Interviewer: The target is a bacterial anti-sigma factor antagonist.

Target sequence: MEITVKTVEHVTVFEIVGDIDGKTAPQVLENVKAEAPSGGKVLLDMSQVPYMSSAGLRVLLSIYRYVSGGHGSLVLTGLNEEIKDTMDMTGFLSQFTTCDTVAEGIQALSD

Starting minibinder: SAEALVRRIIEENKEAILKKFMEQPNKTLKTALKIFKKLMDEIYEKYGIVLSAEFLLEVALDLLEFVFKKQEKIEKAQ

This is the structural model for those sequences.
Amino acid sequence: MEITVKTVEHVTVFEIVGDIDGKTAPQVLENVKAEAPSGGKVLLDMSQVPYMSSAGLRVLLSIYRYVSGGHGSLVLTGLNEEIKDTMDMTGFLSQFTTCDTVAEGIQALSD
Amino acid sequence: SAEALVRRIIEENKEAILKKFMEQPNKTLKTALKIFKKLMDEIYEKYGIVLSAEFLLEVALDLLEFVFKKQEKIEKAQ
């Protein structure tokens, strides 16, 4: 799994490539904690994530709590239908602002 | 509290849930979540409790961890 981090219009964008599972999920949380400013705007670009396990879901919960606890904002982009279905079955999808594209996600996070 | 009641009901049903999961032809994340959702629907019908999405996710993840860890143990013992 590869994670690329960049800042676009005051949004910290995390581009994730590959599966989010028990081996890779902790790396996502570590990158968010290391790179996202406190109270900042965070975008997880998941358009290149084909699969997410239950460990991935738990890490998304941890990221949600971390960003919310710091009074920041979090958007997910590019979720495929399988991941959306999984998140919806737990009721977790409703906890996130989700967009189809990074551009839409940045717009959703803008004042 | 409502959350304590729900956690107790899930704990009391853990082994029944595992048995039902192990009986499924496909033992996937979705299959486990369908069983969990059915239990949550039954709890809602019986008690009328409204729970936060965050709490529901937490208990779902705890149950999934239990179920998949037990599945792994059962398959190793073959």

All structures and binding effects here come from computation rather than measurement.

What happens in the first trial, with binder mutations L57Q and L61M?

Designer: The pair ranks far worse than the starting design. Binder L57 rests against target L61, T90 and F92, and binder L61 against target L57 and R58. The variant has no reliable pose. Polar glutamine probably suits this greasy patch poorly, though methionine may share the blame.

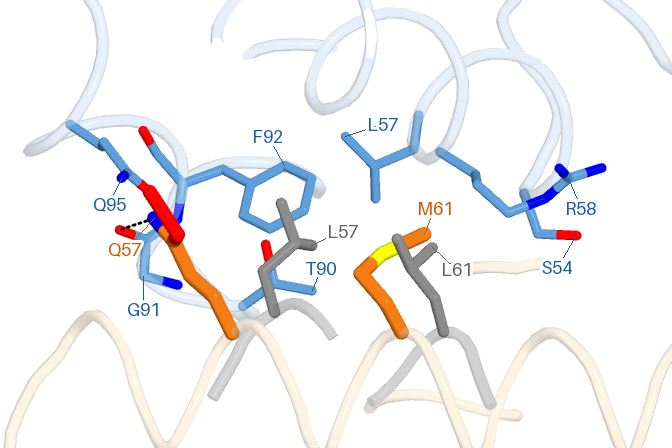
Binder L57Q and L61M near target L57, R58 and F92, with old side chains gray, new ones orange and target residues blue. Dashes in these pictures mark polar contacts in a single prediction; the text counts only contacts that most of the models share.

Interviewer: What about L29W with L33S?

Designer: These are expected to hurt badly. On the binder's second helix, L29 touches target T86, while L33 covers target M89 and T90. No dependable pose emerges afterward. Tryptophan may crowd one spot while serine leaves the other underfilled.

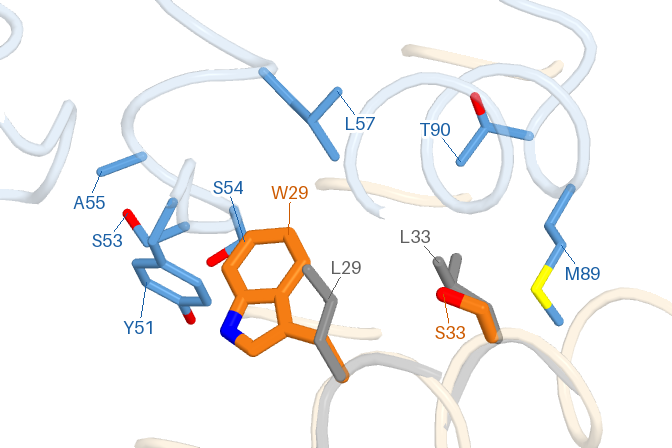
L29W and L33S laid onto the parent's pose, near target S54, M89 and T90.

Interviewer: And K30E, L33H and A53R together?

Designer: They rank far worse. Binder K30 forms salt bridges with target E82 and D85, L33 supplies nonpolar contact, and A53 sits against target Q95. The variant's placement is uncertain. Glutamate facing two acids plausibly causes repulsion, but the other mutations could also contribute.

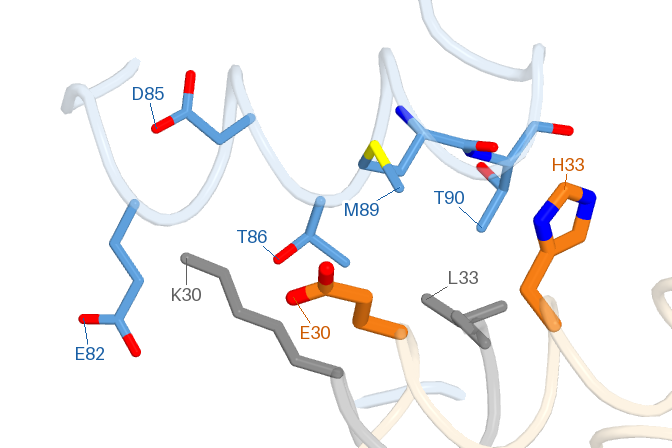
L33H and K30E near target E82, D85, M89 and T90.

Interviewer: How do L57M and L61V fare?

Designer: They rank better and become part of the parent, our best design so far. Binder M57 keeps target L61 and F92, trading T90 for G91 and Q95. Binder V61 keeps target L57 and R58 and adds F92. Elsewhere, binder L29 reaches target L57, and binder A60 meets target T90. Flexible methionine beside compact valine may let the helix settle more snugly, though neither earns the credit alone.

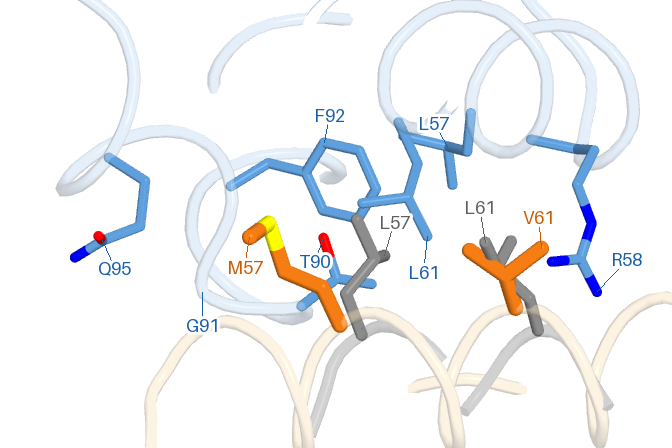
L57M and L61V near target L57, L61, F92 and Q95.

Interviewer: What does L33I do on that parent?

Designer: It is computed to be favorable, and it carries forward. Isoleucine touches target T86, M89 and T90, just as leucine does in the parent, so the contacts don't explain the gain. Branching nearer the backbone may fit that surface better.

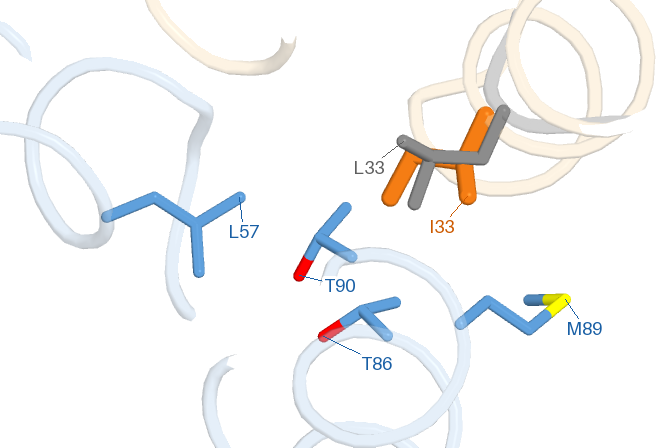
L33I beside target T86, M89 and T90.

Interviewer: Suppose we combine M57L, V61I and E65D?

Designer: That ranks far worse. Binder L57 retains only target F92, giving up L61, G91 and Q95, while binder I61 loses F92. Binder D65 preserves the salt bridge to target R58. Binder K37 gains a hydrogen bond to the target M89 backbone, but binder L29, I33 and L56 each lose a contact. Poorer packing seems the likeliest cause.

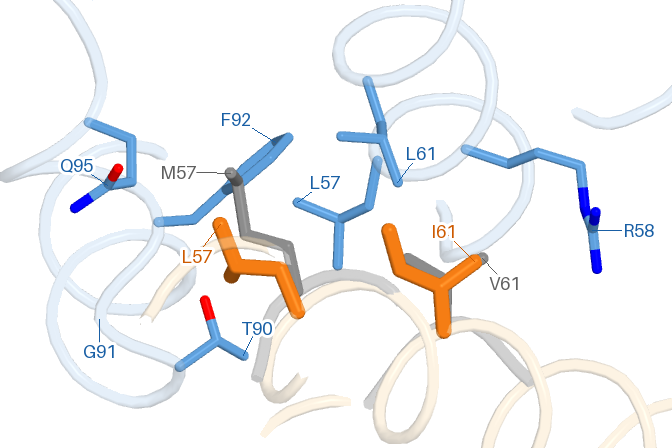
M57L and V61I near target L57, R58, L61 and F92.

Interviewer: What comes of I33W with D62E?

Designer: The combination is computed to be strongly unfavorable. Binder W33 keeps target M89 and T90 but loses T86, and binder E62 only grazes target R58, where aspartate makes a salt bridge. Binder E54 gains packing against target R65, but binder L56 and A60 leave target T90, and M57 leaves target G91. The large ring may be wedging the surfaces apart.

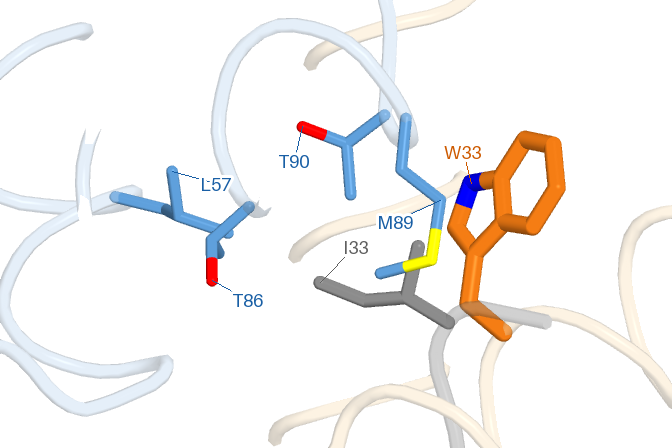
I33W near target T86, M89 and T90.

Interviewer: And I33R with E58L?

Designer: Together they are expected to hurt a great deal. In the parent, binder I33 lies against target T86, M89 and T90, and binder E58 pairs with target R65. The variant yields no trustworthy pose. Putting a charge into nonpolar packing while removing a salt bridge could be costly twice over.

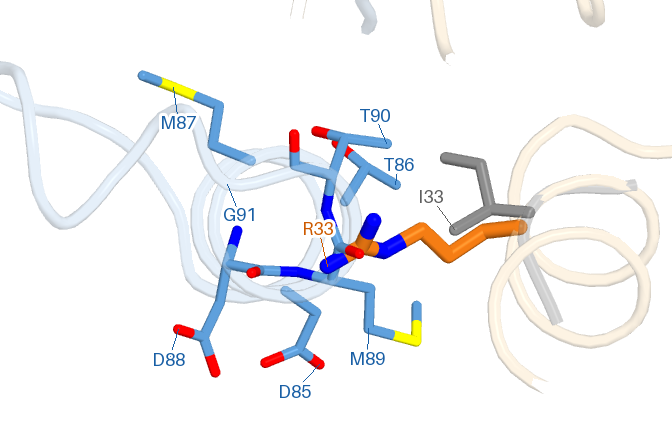
I33R laid onto the parent's pose, near target T86, M89 and T90.

Interviewer: How about V61Y alone?

Designer: It ranks far worse. Binder V61 nestles among target L57, R58 and F92, and with tyrosine the complex has no convincing arrangement. This site probably lacks room for an aromatic ring and its hydroxyl.

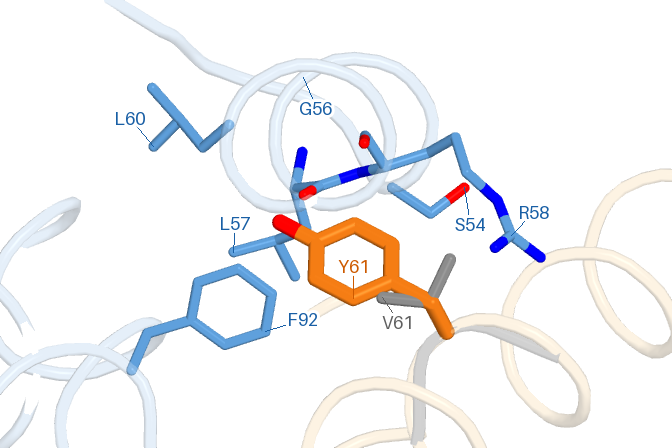
V61Y laid onto the parent's pose, near target L57, R58 and F92.

Interviewer: What is the effect of D62E with E65M?

Designer: They rank about level with the parent, which stays. Both salt bridges to target R58 disappear. Binder E62 has no lasting contact, but M65 lies along target S54, A55 and R58, so new packing may offset the lost charge pairs. This also points to tryptophan as the main problem in the earlier I33W and D62E pair.

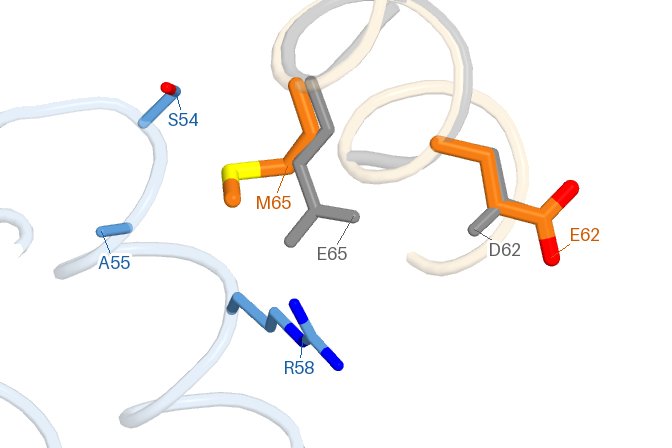
E65M and D62E near target S54, A55 and R58.

Interviewer: What does E58L do by itself?

Designer: It is computed to be unfavorable. The binder trades a salt bridge with target R65 for packing against target L61, apparently a poor exchange. The setback is smaller than with I33R included, suggesting that arginine does harm of its own.

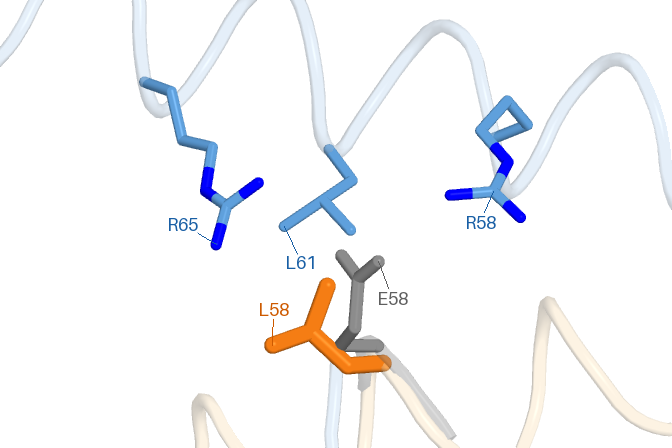
E58L near target R58, L61 and R65.

Interviewer: And A53V with F68I?

Designer: This pair ranks far worse. Binder V53 keeps target Q95 and adds G91, while binder position 68 only brushes target S54 with either side chain. Binder L56 loses target T90. These small shifts hardly explain so large a drop, although both new residues branch near the backbone and could destabilize the binder's third helix.

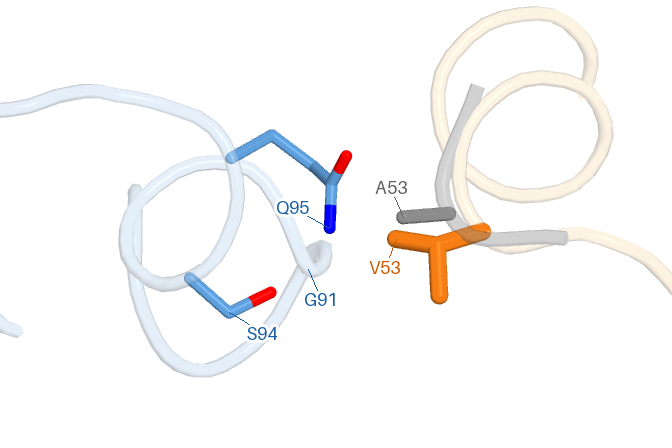
A53V near target G91, S94 and Q95.

Interviewer: What happens with E54A, E58S and E65M?

Designer: The set is expected to hurt severely. In the parent, binder E54 and E58 pair with target R65, and binder E65 with target R58. Without them, the pose becomes uncertain. Since E65M is tolerated alongside D62E, stripping both partners from target R65 is the stronger suspect.

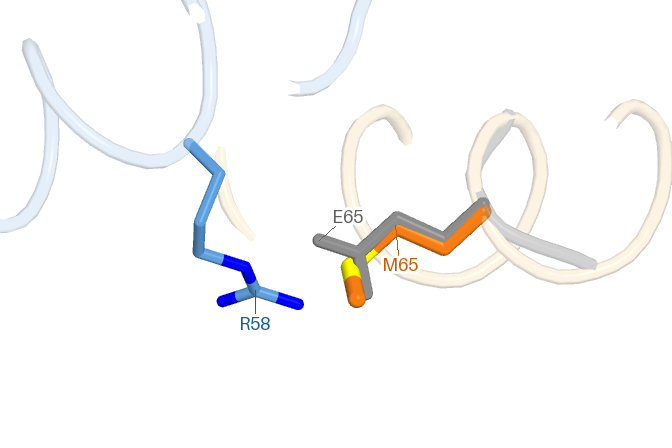
E65M laid onto the parent's pose, beside target R58.

Interviewer: How do K37R, D41K and A60V compare with the parent?

Designer: They are expected to help, and all are kept. Binder R37 touches target M89, as lysine does, and adds a hydrogen bond to its backbone. Binder V60 puts a larger nonpolar group against target T90, while position 41 makes no lasting contact either way. Binder I33 loses target T86, L56 loses T90, and M57 loses G91. The hydrogen bond and fuller packing may outweigh those losses, but no mutation is isolated.

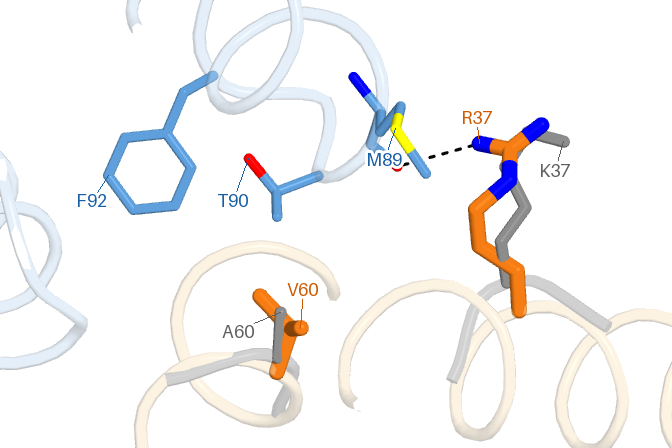
A60V and K37R near target M89, T90 and F92.

Interviewer: What about K34I on this parent?

Designer: It ranks about the same and is not adopted. Both side chains lean on target M89. Lysine's hydrocarbon stem probably provides what isoleucine offers, so its charge seems unimportant here.

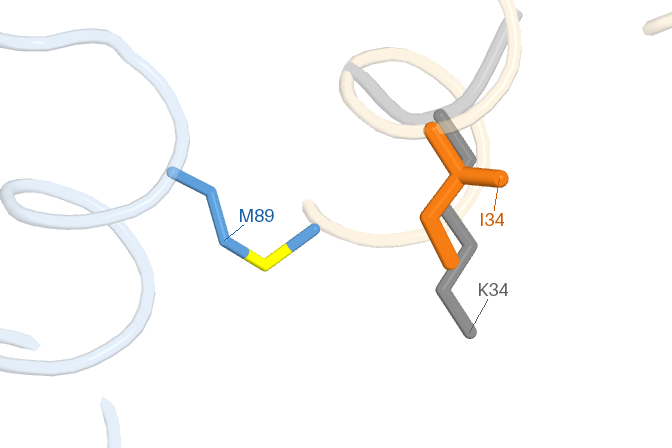
K34I beside target M89.

Interviewer: And E54L?

Designer: It is computed to be roughly neutral, so the parent stands. Binder L54 gives up the salt bridge to target R65 and instead lies against target Y64 and R65. That packing may compensate, with binder E58 still available to pair with the arginine.

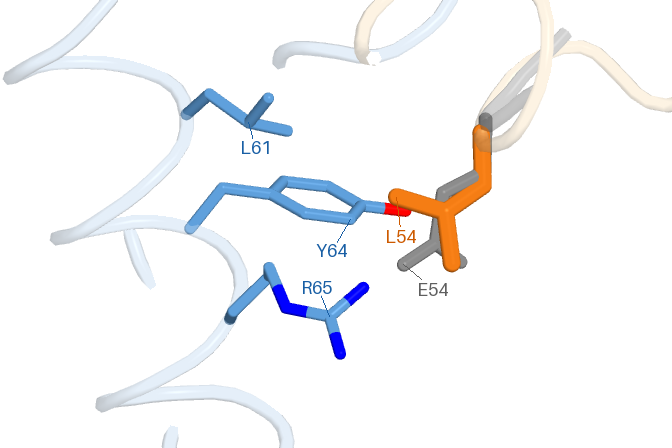
E54L near target L61, Y64 and R65.

Interviewer: What does K70E do?

Designer: It is expected to make little difference and is left out. Neither residue at binder position 70 holds a contact with the target, which probably explains why reversing the charge matters so little.

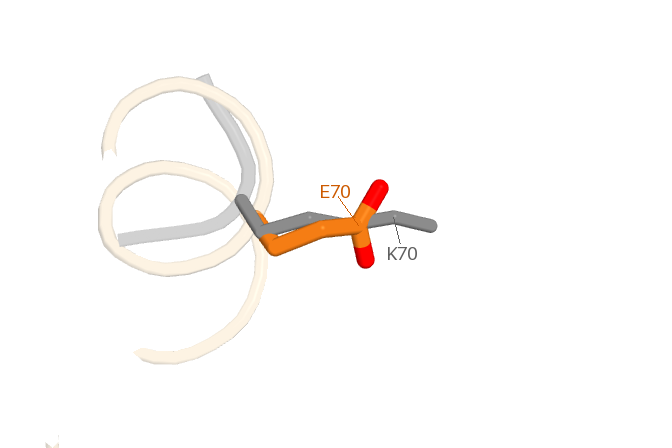
K70E, with no target residue close enough to be drawn.

Interviewer: Which design is best overall?

Designer: The one carrying L33I, K37R, D41K, L57M, A60V and L61V. It ranks far better than the start, and its interface is predicted with confidence.

Final sequence: SAEALVRRIIEENKEAILKKFMEQPNKTLKTAIKIFRKLMKEIYEKYGIVLSAEFLMEVVVDLLEFVFKKQEKIEKAQ

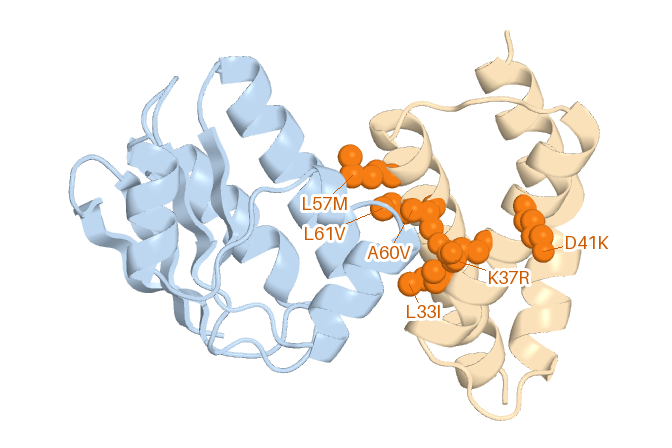
The final complex, with the target pale blue, the binder pale orange and side chains that differ from the start as orange spheres.

Interviewer: What does this target want from a binder?

Designer: The predictions favor a closely fitted nonpolar center. On the binder's third helix, that means flexible M57 against target L61, F92 and Q95, compact V61 against target L57, R58 and F92, and V60 against target T90. On the second helix, binder I33 covers target M89 and T90, and R37 donates a hydrogen bond to the M89 backbone. Binder L29 and L64 both meet target S54.

Around that center, they favor complementary charges: binder K30 toward target E82 and D85, and an acid at binder position 58 toward target R65. The acids at binder positions 54, 62 and 65 appear replaceable when new packing compensates, and positions 34 and 70 tolerate the changes tried.

They argue against tyrosine at binder position 61 and against removing both acids facing target R65. With less certainty, because the mutations come in groups, they also disfavor polar or bulky residues at binder position 33, glutamine at 57, and anything larger than alanine at 53.